# Reviewing changes to an antibody Fv against Deinococcus thioredoxin

Target, thioredoxin from Deinococcus: MTTSARAPRPFLPDLDLSGLVIIDFWAPWCAPCRALTPVLEQFAAIGQVRVVKVNLDEHPELDDVLNIHAIPTLILAQDGIELARQVGALTYPQLQGWVEEHQRAPS

Starting antibody Fv, heavy and light variable domains: VH: QVQLVQSGAEVKKPGSSVKVSCKASGYTSTIYYSNWVRQAPGQGLEWIGQINTKNGVTNYNAKFQGRVTITVDKSTTTAYMELSSLRSEDTAVYFCAGLVEIDDDSFPEYWGQGTTVTVSS VL: DIQMTQSPSSLSASVGDRVTITCKASQDTYGNVAWYQQKPGKAPKFLIYYTSLLGWGVPDRFSGSGSGTDFTLTISSLQPEDFATYFCQQDNLRSSTFGQGTKLEIK

The two are predicted to dock like this:
């Protein structure tokens, strides 16, 4: 218990963040967020990375806890631990490059 | 057509309160998000606060903290802004503005016509 | 809180001129900058959001650009109906701030 308390993820309850995941923080009223959705769906279809969408309107406080000041915001995480963060929509090649750059763990 | 229609002009004494309404009309439309902005005579625009109608979360400009309450009545599609402990410097035109959900892909921004609030003794 | 400083506070121009108005934020806005036009006695009219996206029905002579803290509204060929006051606005999910305005007058 005490060792896991030093790496908290208090505002991602009920989400399966096991493995390599892109977390998409969005809202329905956000036009760039909606434009990003099909890019994320296409990227997820190749099966290397899961995409989890978090509608910030359904999770009040979460933007404050995670220091999200703008949407869309993508967080690349491994087993719930943040590896990288990207603010703004990405094209498919940009998304692919971003994931490739940051998914590499020390080998 | 969607319109945001605000309540009429108000003249108030210092120390009193004012409650301005803003009603969405037109097609079956939902105010997703309601902002309130004021403009004193000859001055610029000043953000007062907002309410997200989906989760009920309000955010207020610190300048108005403790004096402002923003609410929404979803059944009538009406938003309200109440400002208490009025002072002469609260004399302004008060605007509501909102993102109105037309469909899943369209959230245009609309502004009300403004409500003049005059605070004088 | 983020402060938005517009420049110039006023300017005179002729029909057909190219006009540029700038807005500087006190800290990074992550591109969440909007522009509004306001005529005397009227509500502000939404022009630009997310730095460069045109609002519905806004003529394409209006354009927005910028990044970080520095943002620009450009009118490529000024029309008689464009004489108004222009405001920039930043929005960071929890608060919003307007610039002080730029009055555009006919020369």
């Amino acid at each position: 218990m005490t060792t896991s308390a030093r790496a908290p993820r208090p505002f991602l309850p009920d989400l399966d963040l096991s493995g390599l995941v892109i977390i998409d923080f969005w809202a329905p009223w956000c036009a760039p967020c909606r434009a990003l959705t099909p890019v994320l769906e296409q990227f997820a279809a190749i099966g290397q990375v899961r995409v989890v969408k978090v509608n910030l309107d359904e999770h009040p406080e979460l933007d404050d806890v995670l220091n999200i000041h703008a949407i869309p915001t993508l967080i690349l995480a491994q087993d719930g631990i943040e590896l990288a963060r990207q603010v703004g929509a990405l094209t498919y090649p940009q998304l692919q490059g971003w994931v490739e750059e940051h998914q590499r763990a020390p080998s | 057509q969607v319109q945001l229609v605000q309540s009429g002009a108000e003249v108030k004494k210092p120390g009193s309160s004012v409650k301005v309404s803003c009603k969405a009309s037109g097609y079956t439309s939902t105010i997703y998000y309601s902002n309130w902005v004021r403009q004193a005579p000859g001055q610029g625009l000043e953000w007062i606060g907002q309410i997200n109608t989906k989760n009920g979360v309000t955010n207020y400009n610190a300048k108005f903290q403790g004096r402002v309450t923003i609410t929404v009545d979803k059944s009538t599609t009406t938003a309200y802004m109440e400002l208490s402990s009025l002072r002469s410097e609260d004399t302004a035109v008060y605007f509501c503005a909102g993102l109105v959900e037309i469909d899943d892909d369209s959230f245009p921004e609309y502004w009300g016509q403004g409500t003049t609030v005059t605070v004088s003794s | 809180d983020i402060q938005m400083t517009q420049s110039p506070s006023s300017l005179s121009a002729s029909v057909g001129d190219r006009v540029t108005i700038t807005c500087k934020a006190s800290q990074d806005t992550y591109g969440n900058v909007a522009w509004y036009q306001q005529k005397p006695g009227k509500a502000p009219k939404f022009l630009i959001y997310y730095t460069s996206l045109l609002g519905w029905g806004v003529p394409d002579r209006f354009s927005g650009s910028g990044s970080g803290t520095d943002f620009t509204l450009t009118i490529s060929s000024l029309q008689p109906e464009d004489f108004a006051t222009y405001f920039c606005q930043q929005d960071n999910l929890r608060s919003s701030t307007f610039g002080q305005g730029t009055k555009l007058e006919i020369k």

The site centred on the target's stretch from Pro28 to Arg34, which includes the exposed Trp29. It also took in Leu56 and Asp57, Pro60 to Asp64, the loop from Ile68 to Ile71, and Val87 on a strand. At the start, the heavy chain met Pro28, Trp29, Arg34 and Asp57, while the light chain covered Ala31, Pro32, Asp63, Val87 and the Ile68 loop, and also reached Trp29.

All structures and binding effects here, however plausible, are computed predictions and were not measured. Antibody residues are labelled heavy or light and numbered sequentially along each chain, without a standard antibody scheme. Each design was built on and compared with the reference, the best design up to that point.

## Heavy Phe107Ala

After heavy Phe107Ala, the binder was predicted to hold the target far more loosely than the reference did. In CDR-H3, the phenylalanine ring had rested against the target's Pro28, Trp29 and Arg34. With alanine, no reliable binding pose emerged. A methyl group cannot cover the surface that a ring does, so the change probably removed an important piece of nonpolar packing. The starting design remained the reference.

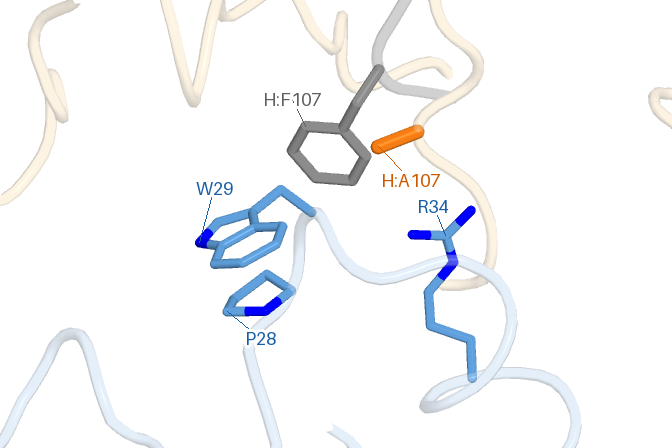
Heavy Phe107Ala is shown beside target Pro28, Trp29 and Arg34, with the old side chain gray, the new one orange and target residues blue. These views use one predicted model apiece and draw its polar contacts as dashes; the text goes by what most predictions agree on, which may be fewer bonds.

## Heavy Asp105Tyr/light Tyr49Leu

The modelled binding of the heavy Asp105Tyr/light Tyr49Leu variant fell far short of the reference. Heavy Asp105, in CDR-H3, had made a backbone hydrogen bond to the target's Arg34, and light Tyr49, a framework residue, had lain against the target's Ala31. The variant could not be placed on the target with confidence. Losing a negative charge near an arginine could have hurt, as could shortening the side chain beside Ala31, but the two effects could not be separated. Neither change was kept.

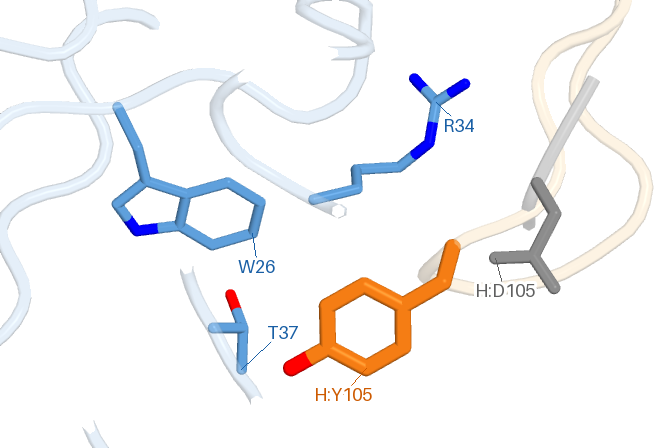
Heavy Asp105Tyr is shown with target Trp26, Arg34 and Thr37.

## Heavy Ser106Arg

The heavy Ser106Arg variant's predicted affinity was higher than that of the reference. Neither the serine nor the arginine at this CDR-H3 position touched the target consistently, so the contacts did not explain the gain. An indirect effect was possible, since the long, positive side chain followed a run of acidic residues in its own loop and sat next to heavy Phe107. This design became the reference.

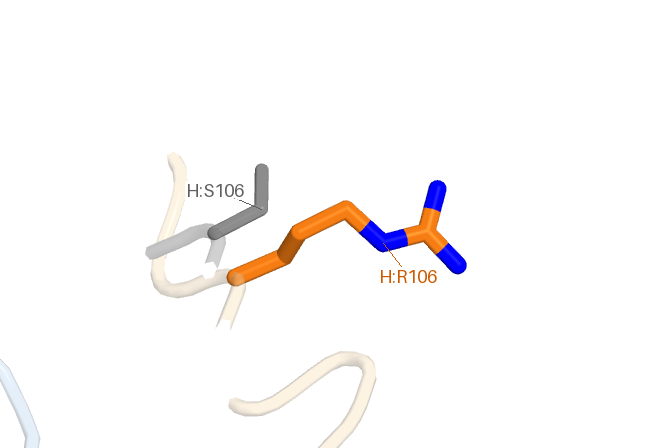
Heavy Ser106Arg is shown with no target residue close enough to draw.

## Light Leu93Thr

The predicted effect of light Leu93Thr was much weaker binding. This CDR-L3 leucine had nestled among the target's Trp29, Asp63, Ile68, His69 and Ile71, and its backbone had hydrogen-bonded to the backbone of His69. The threonine variant had no dependable pose. Threonine is shorter, more polar and branched close to the backbone, so it probably could not fill the largely hydrophobic recess that leucine occupied. Leucine stayed.

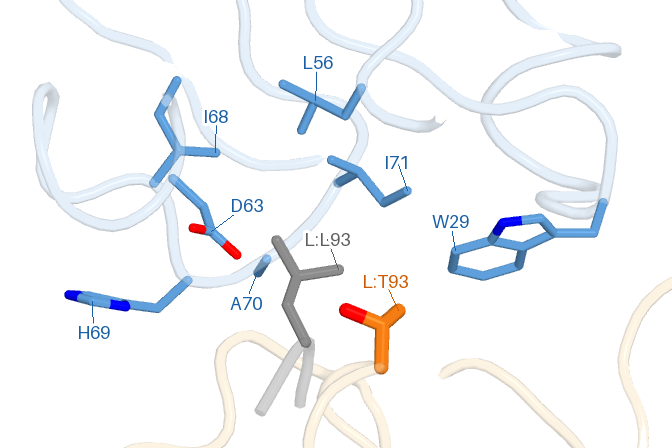
Light Leu93Thr is shown among target Trp29, Leu56, Asp63, Ile68, His69, Ala70 and Ile71.

## Heavy Leu99Met/Asp105Phe

With heavy Leu99Met/Asp105Phe, both in CDR-H3, computed binding worsened sharply. In the reference, Leu99 had leaned on the target's Trp29, while Asp105 only grazed the target's Arg34. The variant yielded no convincing complex. Methionine preserves hydrophobicity but is more flexible and differently shaped, and phenylalanine replaces a small charged group with a bulky ring. Both designs with an aromatic residue at heavy 105 had fared badly, but each carried a second change, so that position could not be singled out. The pair was dropped.

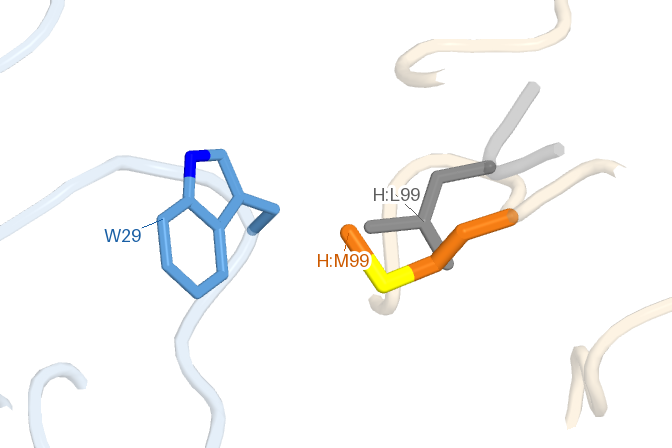
Heavy Leu99Met is shown next to target Trp29.

## Light Tyr50Phe

Relative to the reference, light Tyr50Phe made the Fv a poorer predicted binder. The CDR-L2 tyrosine had packed against the target's Pro32, and phenylalanine kept that contact while also reaching the target's Cys30. The added contact therefore brought no net benefit. The missing hydroxyl may have helped orient the ring or suited a partly exposed position, though the contacts did not show why it mattered. Tyrosine was retained.

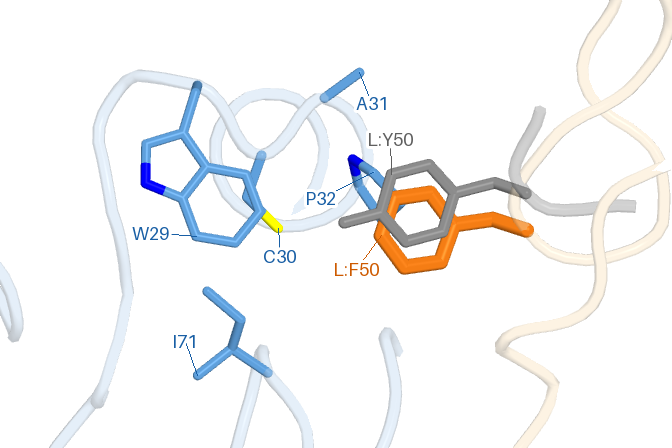
Light Tyr50Phe is shown with target Trp29, Cys30, Ala31, Pro32 and Ile71.

## Light Leu93Gly/Arg94Ser

After light Leu93Gly/Arg94Ser, the binder's expected hold on the target was far looser than the reference's. Leu93 had filled the recess between the target's Trp29 and Ile68 loop, and its CDR-L3 neighbour Arg94 had formed salt bridges to the target's Asp63 and Asp64. No trustworthy pose was found for the variant. Glycine offers no side chain for packing and serine has no charge, so the loop presumably lost both kinds of attachment. The result agreed with light Leu93Thr but did not reveal the arginine's own share. The reference stood.

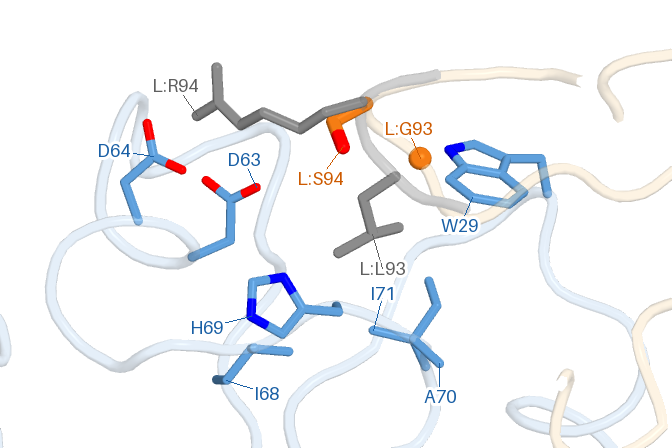
Light Leu93Gly/Arg94Ser is shown laid onto the earlier design's pose, with target Trp29, Asp63, Asp64, Ile68, His69, Ala70 and Ile71.

## Heavy Tyr33Phe

The heavy Tyr33Phe variant outperformed the reference in modelled binding. Both rings at this CDR-H1 position packed against the target's Trp29. Elsewhere, heavy Asn55 lost its contact with the target's Pro60, and light Leu93 lost its backbone hydrogen bond to His69, so no added contact accounted for the gain. One possibility is that a plain ring suited the surroundings of Trp29 better, because burying a hydroxyl without a partner is costly. The same substitution had been unfavourable at light 50, which showed how much its effect depended on location. This design became the reference.

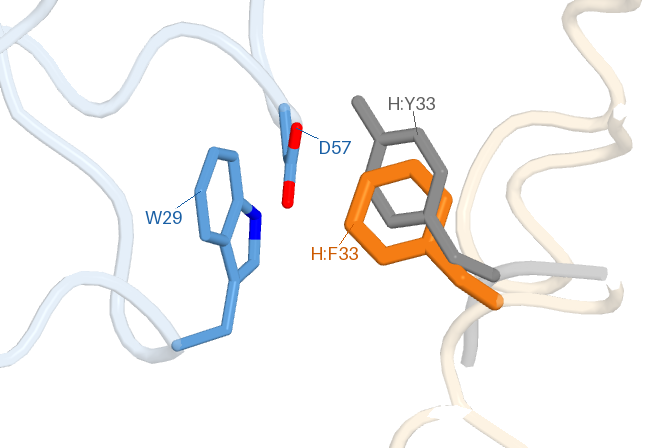
Heavy Tyr33Phe is shown beside target Trp29 and Asp57.

## Heavy Asn55Ile

Heavy Asn55Ile gave a lower predicted affinity than the reference had. The CDR-H2 asparagine had hydrogen-bonded to the backbone of the target's Asp57, whereas isoleucine packed against Asp57 and Pro60. Its hydrocarbon side chain cannot make that bond, and the new packing apparently did not compensate at this polar edge of the site. Asparagine was kept.

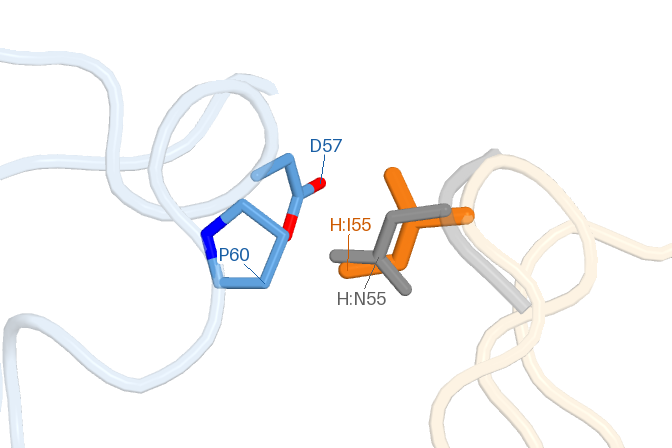
Heavy Asn55Ile is shown with target Asp57 and Pro60.

## Heavy Pro108Ser/light Asp91Asn

The expected effect of heavy Pro108Ser/light Asp91Asn was stronger binding. Neither position, in CDR-H3 and CDR-L3 respectively, made a lasting contact with the target before or after, but the interface around them rearranged. Heavy Glu101 gained a salt bridge to the target's Arg34, and heavy Phe107 gained packing on Ala31. Meanwhile, heavy Tyr32 lost both its hydrogen bond and its packing with the target's Asp57, and heavy Leu99 came away from Trp29.

Replacing proline frees the backbone, and replacing aspartate with asparagine removes a charge while preserving size. Either could have let the loops settle differently, so the credit belonged to the pair. Both changes were carried into the new reference.

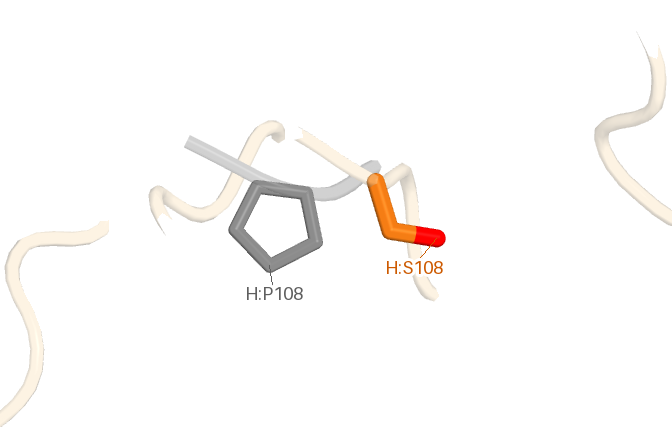
Heavy Pro108Ser is shown with no target residue near enough to draw.

## Light Arg94Val

With light Arg94Val, predicted binding deteriorated greatly. The arginine had formed a salt bridge with the target's Asp63, whereas valine made no stable contact. The pose shifted, and neighbouring light Leu93 also lost its contact with Asp63. This design isolated position 94 and suggested that a long, positive side chain helped fix CDR-L3 against the target's acidic patch, a role that neither valine nor the earlier serine could fill. Arginine stayed.

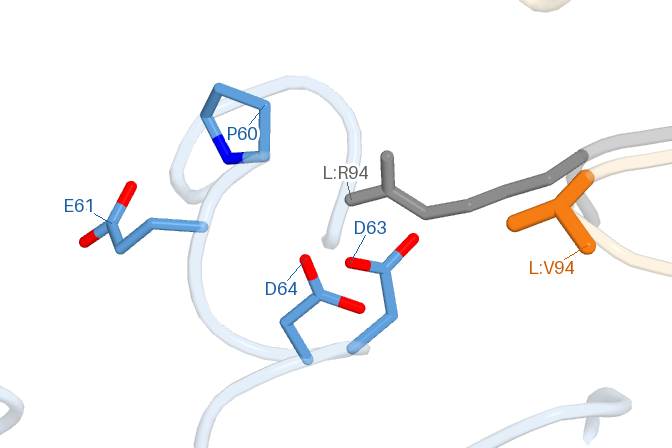
Light Arg94Val is shown with target Pro60, Glu61, Asp63 and Asp64.

## Heavy Glu101Asp

Relative to the reference, heavy Glu101Asp left the Fv a roughly equivalent binder in the predictions. The shorter acid in CDR-H3 preserved the salt bridge to the target's Arg34. Heavy Tyr32 also gained a hydrogen bond to that arginine and heavy Phe107 packed against it, without a clear benefit. The flexible arginine could probably accommodate either length of acidic side chain. The reference kept glutamate.

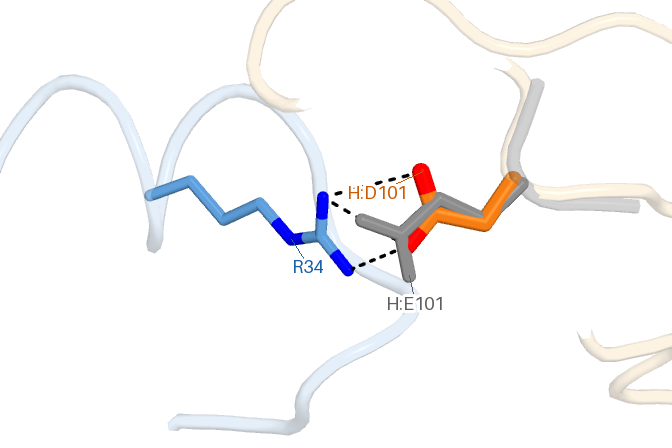
Heavy Glu101Asp is shown beside target Arg34.

## Heavy Asn52Tyr

After heavy Asn52Tyr, the binder was modelled as holding the target much more loosely than the reference did. This CDR-H2 asparagine had hydrogen-bonded to the target's Asp57, and the tyrosine variant gave no credible pose. Tyrosine can also donate a hydrogen bond, but its hydroxyl lies much farther from the backbone. The ring probably crowded a space that suited a short amide. The change was not kept.

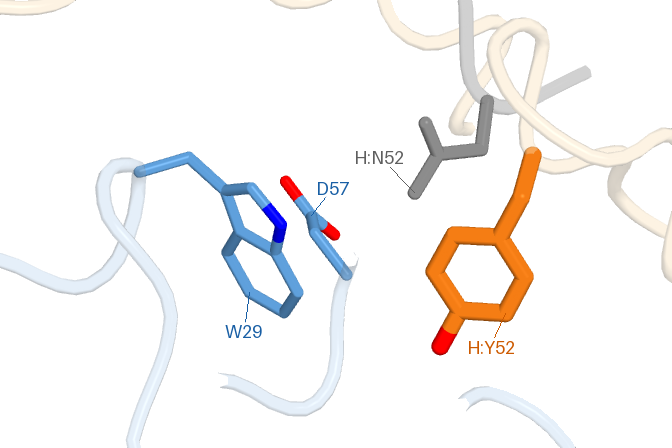
Heavy Asn52Tyr is shown with target Trp29 and Asp57.

## Heavy Tyr32Leu

The heavy Tyr32Leu variant underperformed the reference by a wide margin in computed binding. The CDR-H1 tyrosine had covered the target's Pro28 and Trp29, while leucine touched only Trp29. Light Leu93 regained its backbone hydrogen bond to His69, but that did not offset the loss. Flat aromatic rings pack well against proline, so the position seemed to need tyrosine's shape and reach as well as a hydrophobic surface. Tyrosine remained.

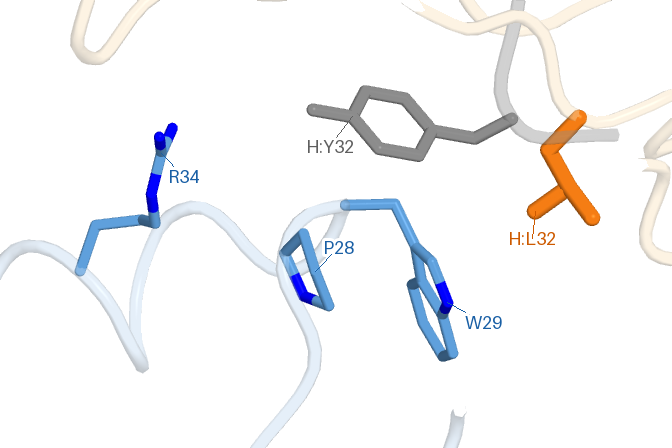
Heavy Tyr32Leu is shown with target Pro28, Trp29 and Arg34.

## Heavy Thr58Ala

The heavy Thr58Ala variant's predicted affinity was about the same as the reference's. Neither residue at this CDR-H2 position made a persistent contact with the target, which was consistent with a side chain that contributed little to the interface. The reference was left unchanged.

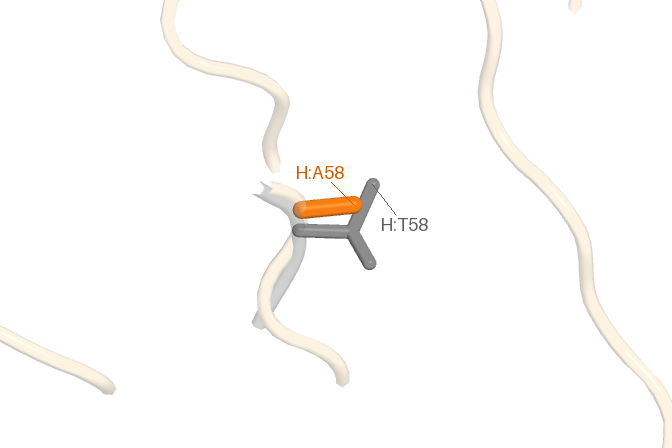
Heavy Thr58Ala is shown with no target residue within drawing range.

## The resulting design

The best design overall carried heavy Tyr33Phe/Ser106Arg/Pro108Ser and light Asp91Asn. Its predicted binding was far better than that of the start, and its interface was modelled with confidence.

Final sequence: VH: QVQLVQSGAEVKKPGSSVKVSCKASGYTSTIYFSNWVRQAPGQGLEWIGQINTKNGVTNYNAKFQGRVTITVDKSTTTAYMELSSLRSEDTAVYFCAGLVEIDDDRFSEYWGQGTTVTVSS VL: DIQMTQSPSSLSASVGDRVTITCKASQDTYGNVAWYQQKPGKAPKFLIYYTSLLGWGVPDRFSGSGSGTDFTLTISSLQPEDFATYFCQQNNLRSSTFGQGTKLEIK

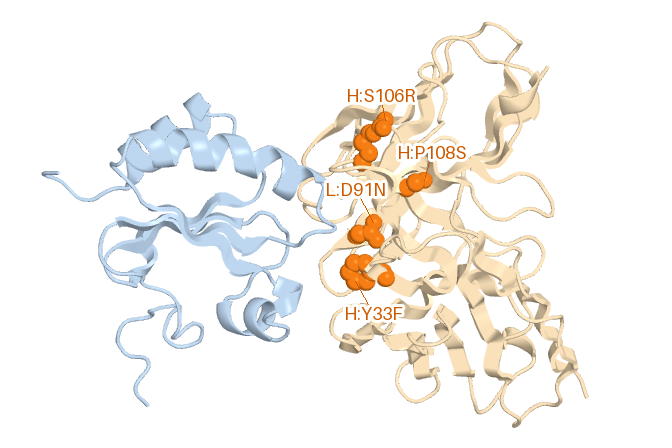
The whole final complex is shown with the target pale blue, the binder pale orange and the side chains that differ from the start as orange spheres.

## What this target wants from a binder

The predictions favoured enclosing the target's Trp29 with aromatic and hydrophobic side chains. Heavy Tyr32 spanned Pro28 and Trp29, heavy Phe107 covered Trp29 and Ala31, and heavy 33 did better as phenylalanine than as tyrosine. Light Leu93 filled the recess between Trp29 and the loop from Ile68 to Ile71. Beside the target's Pro32, light 50 did better with its tyrosine hydroxyl intact.

Around that core, the predictions favoured well-matched polar partners: short amides at heavy 52 and 55 for the target's Asp57, and arginine at light 94 for Asp63. Either acid at heavy 101 paired with Arg34. Heavy Val57 on the target's Pro60 and light Tyr30 on Ala70 and Val87 completed the interface but were never varied.

The changes to avoid were smaller side chains at heavy 32, heavy 107 or light 93, a bulky ring at heavy 52, and hydrophobic replacements for the polar partners at heavy 55 and light 94. Aromatic residues at heavy 105 remained suspect, though never tested alone. Extra contacts did not reliably improve predicted binding. The gains came from trimming a hydroxyl beside Trp29 and from changing CDR3 residues that had no steady contact with the target, so the predictions favoured preserving the main contacts while adjusting the loops that support them.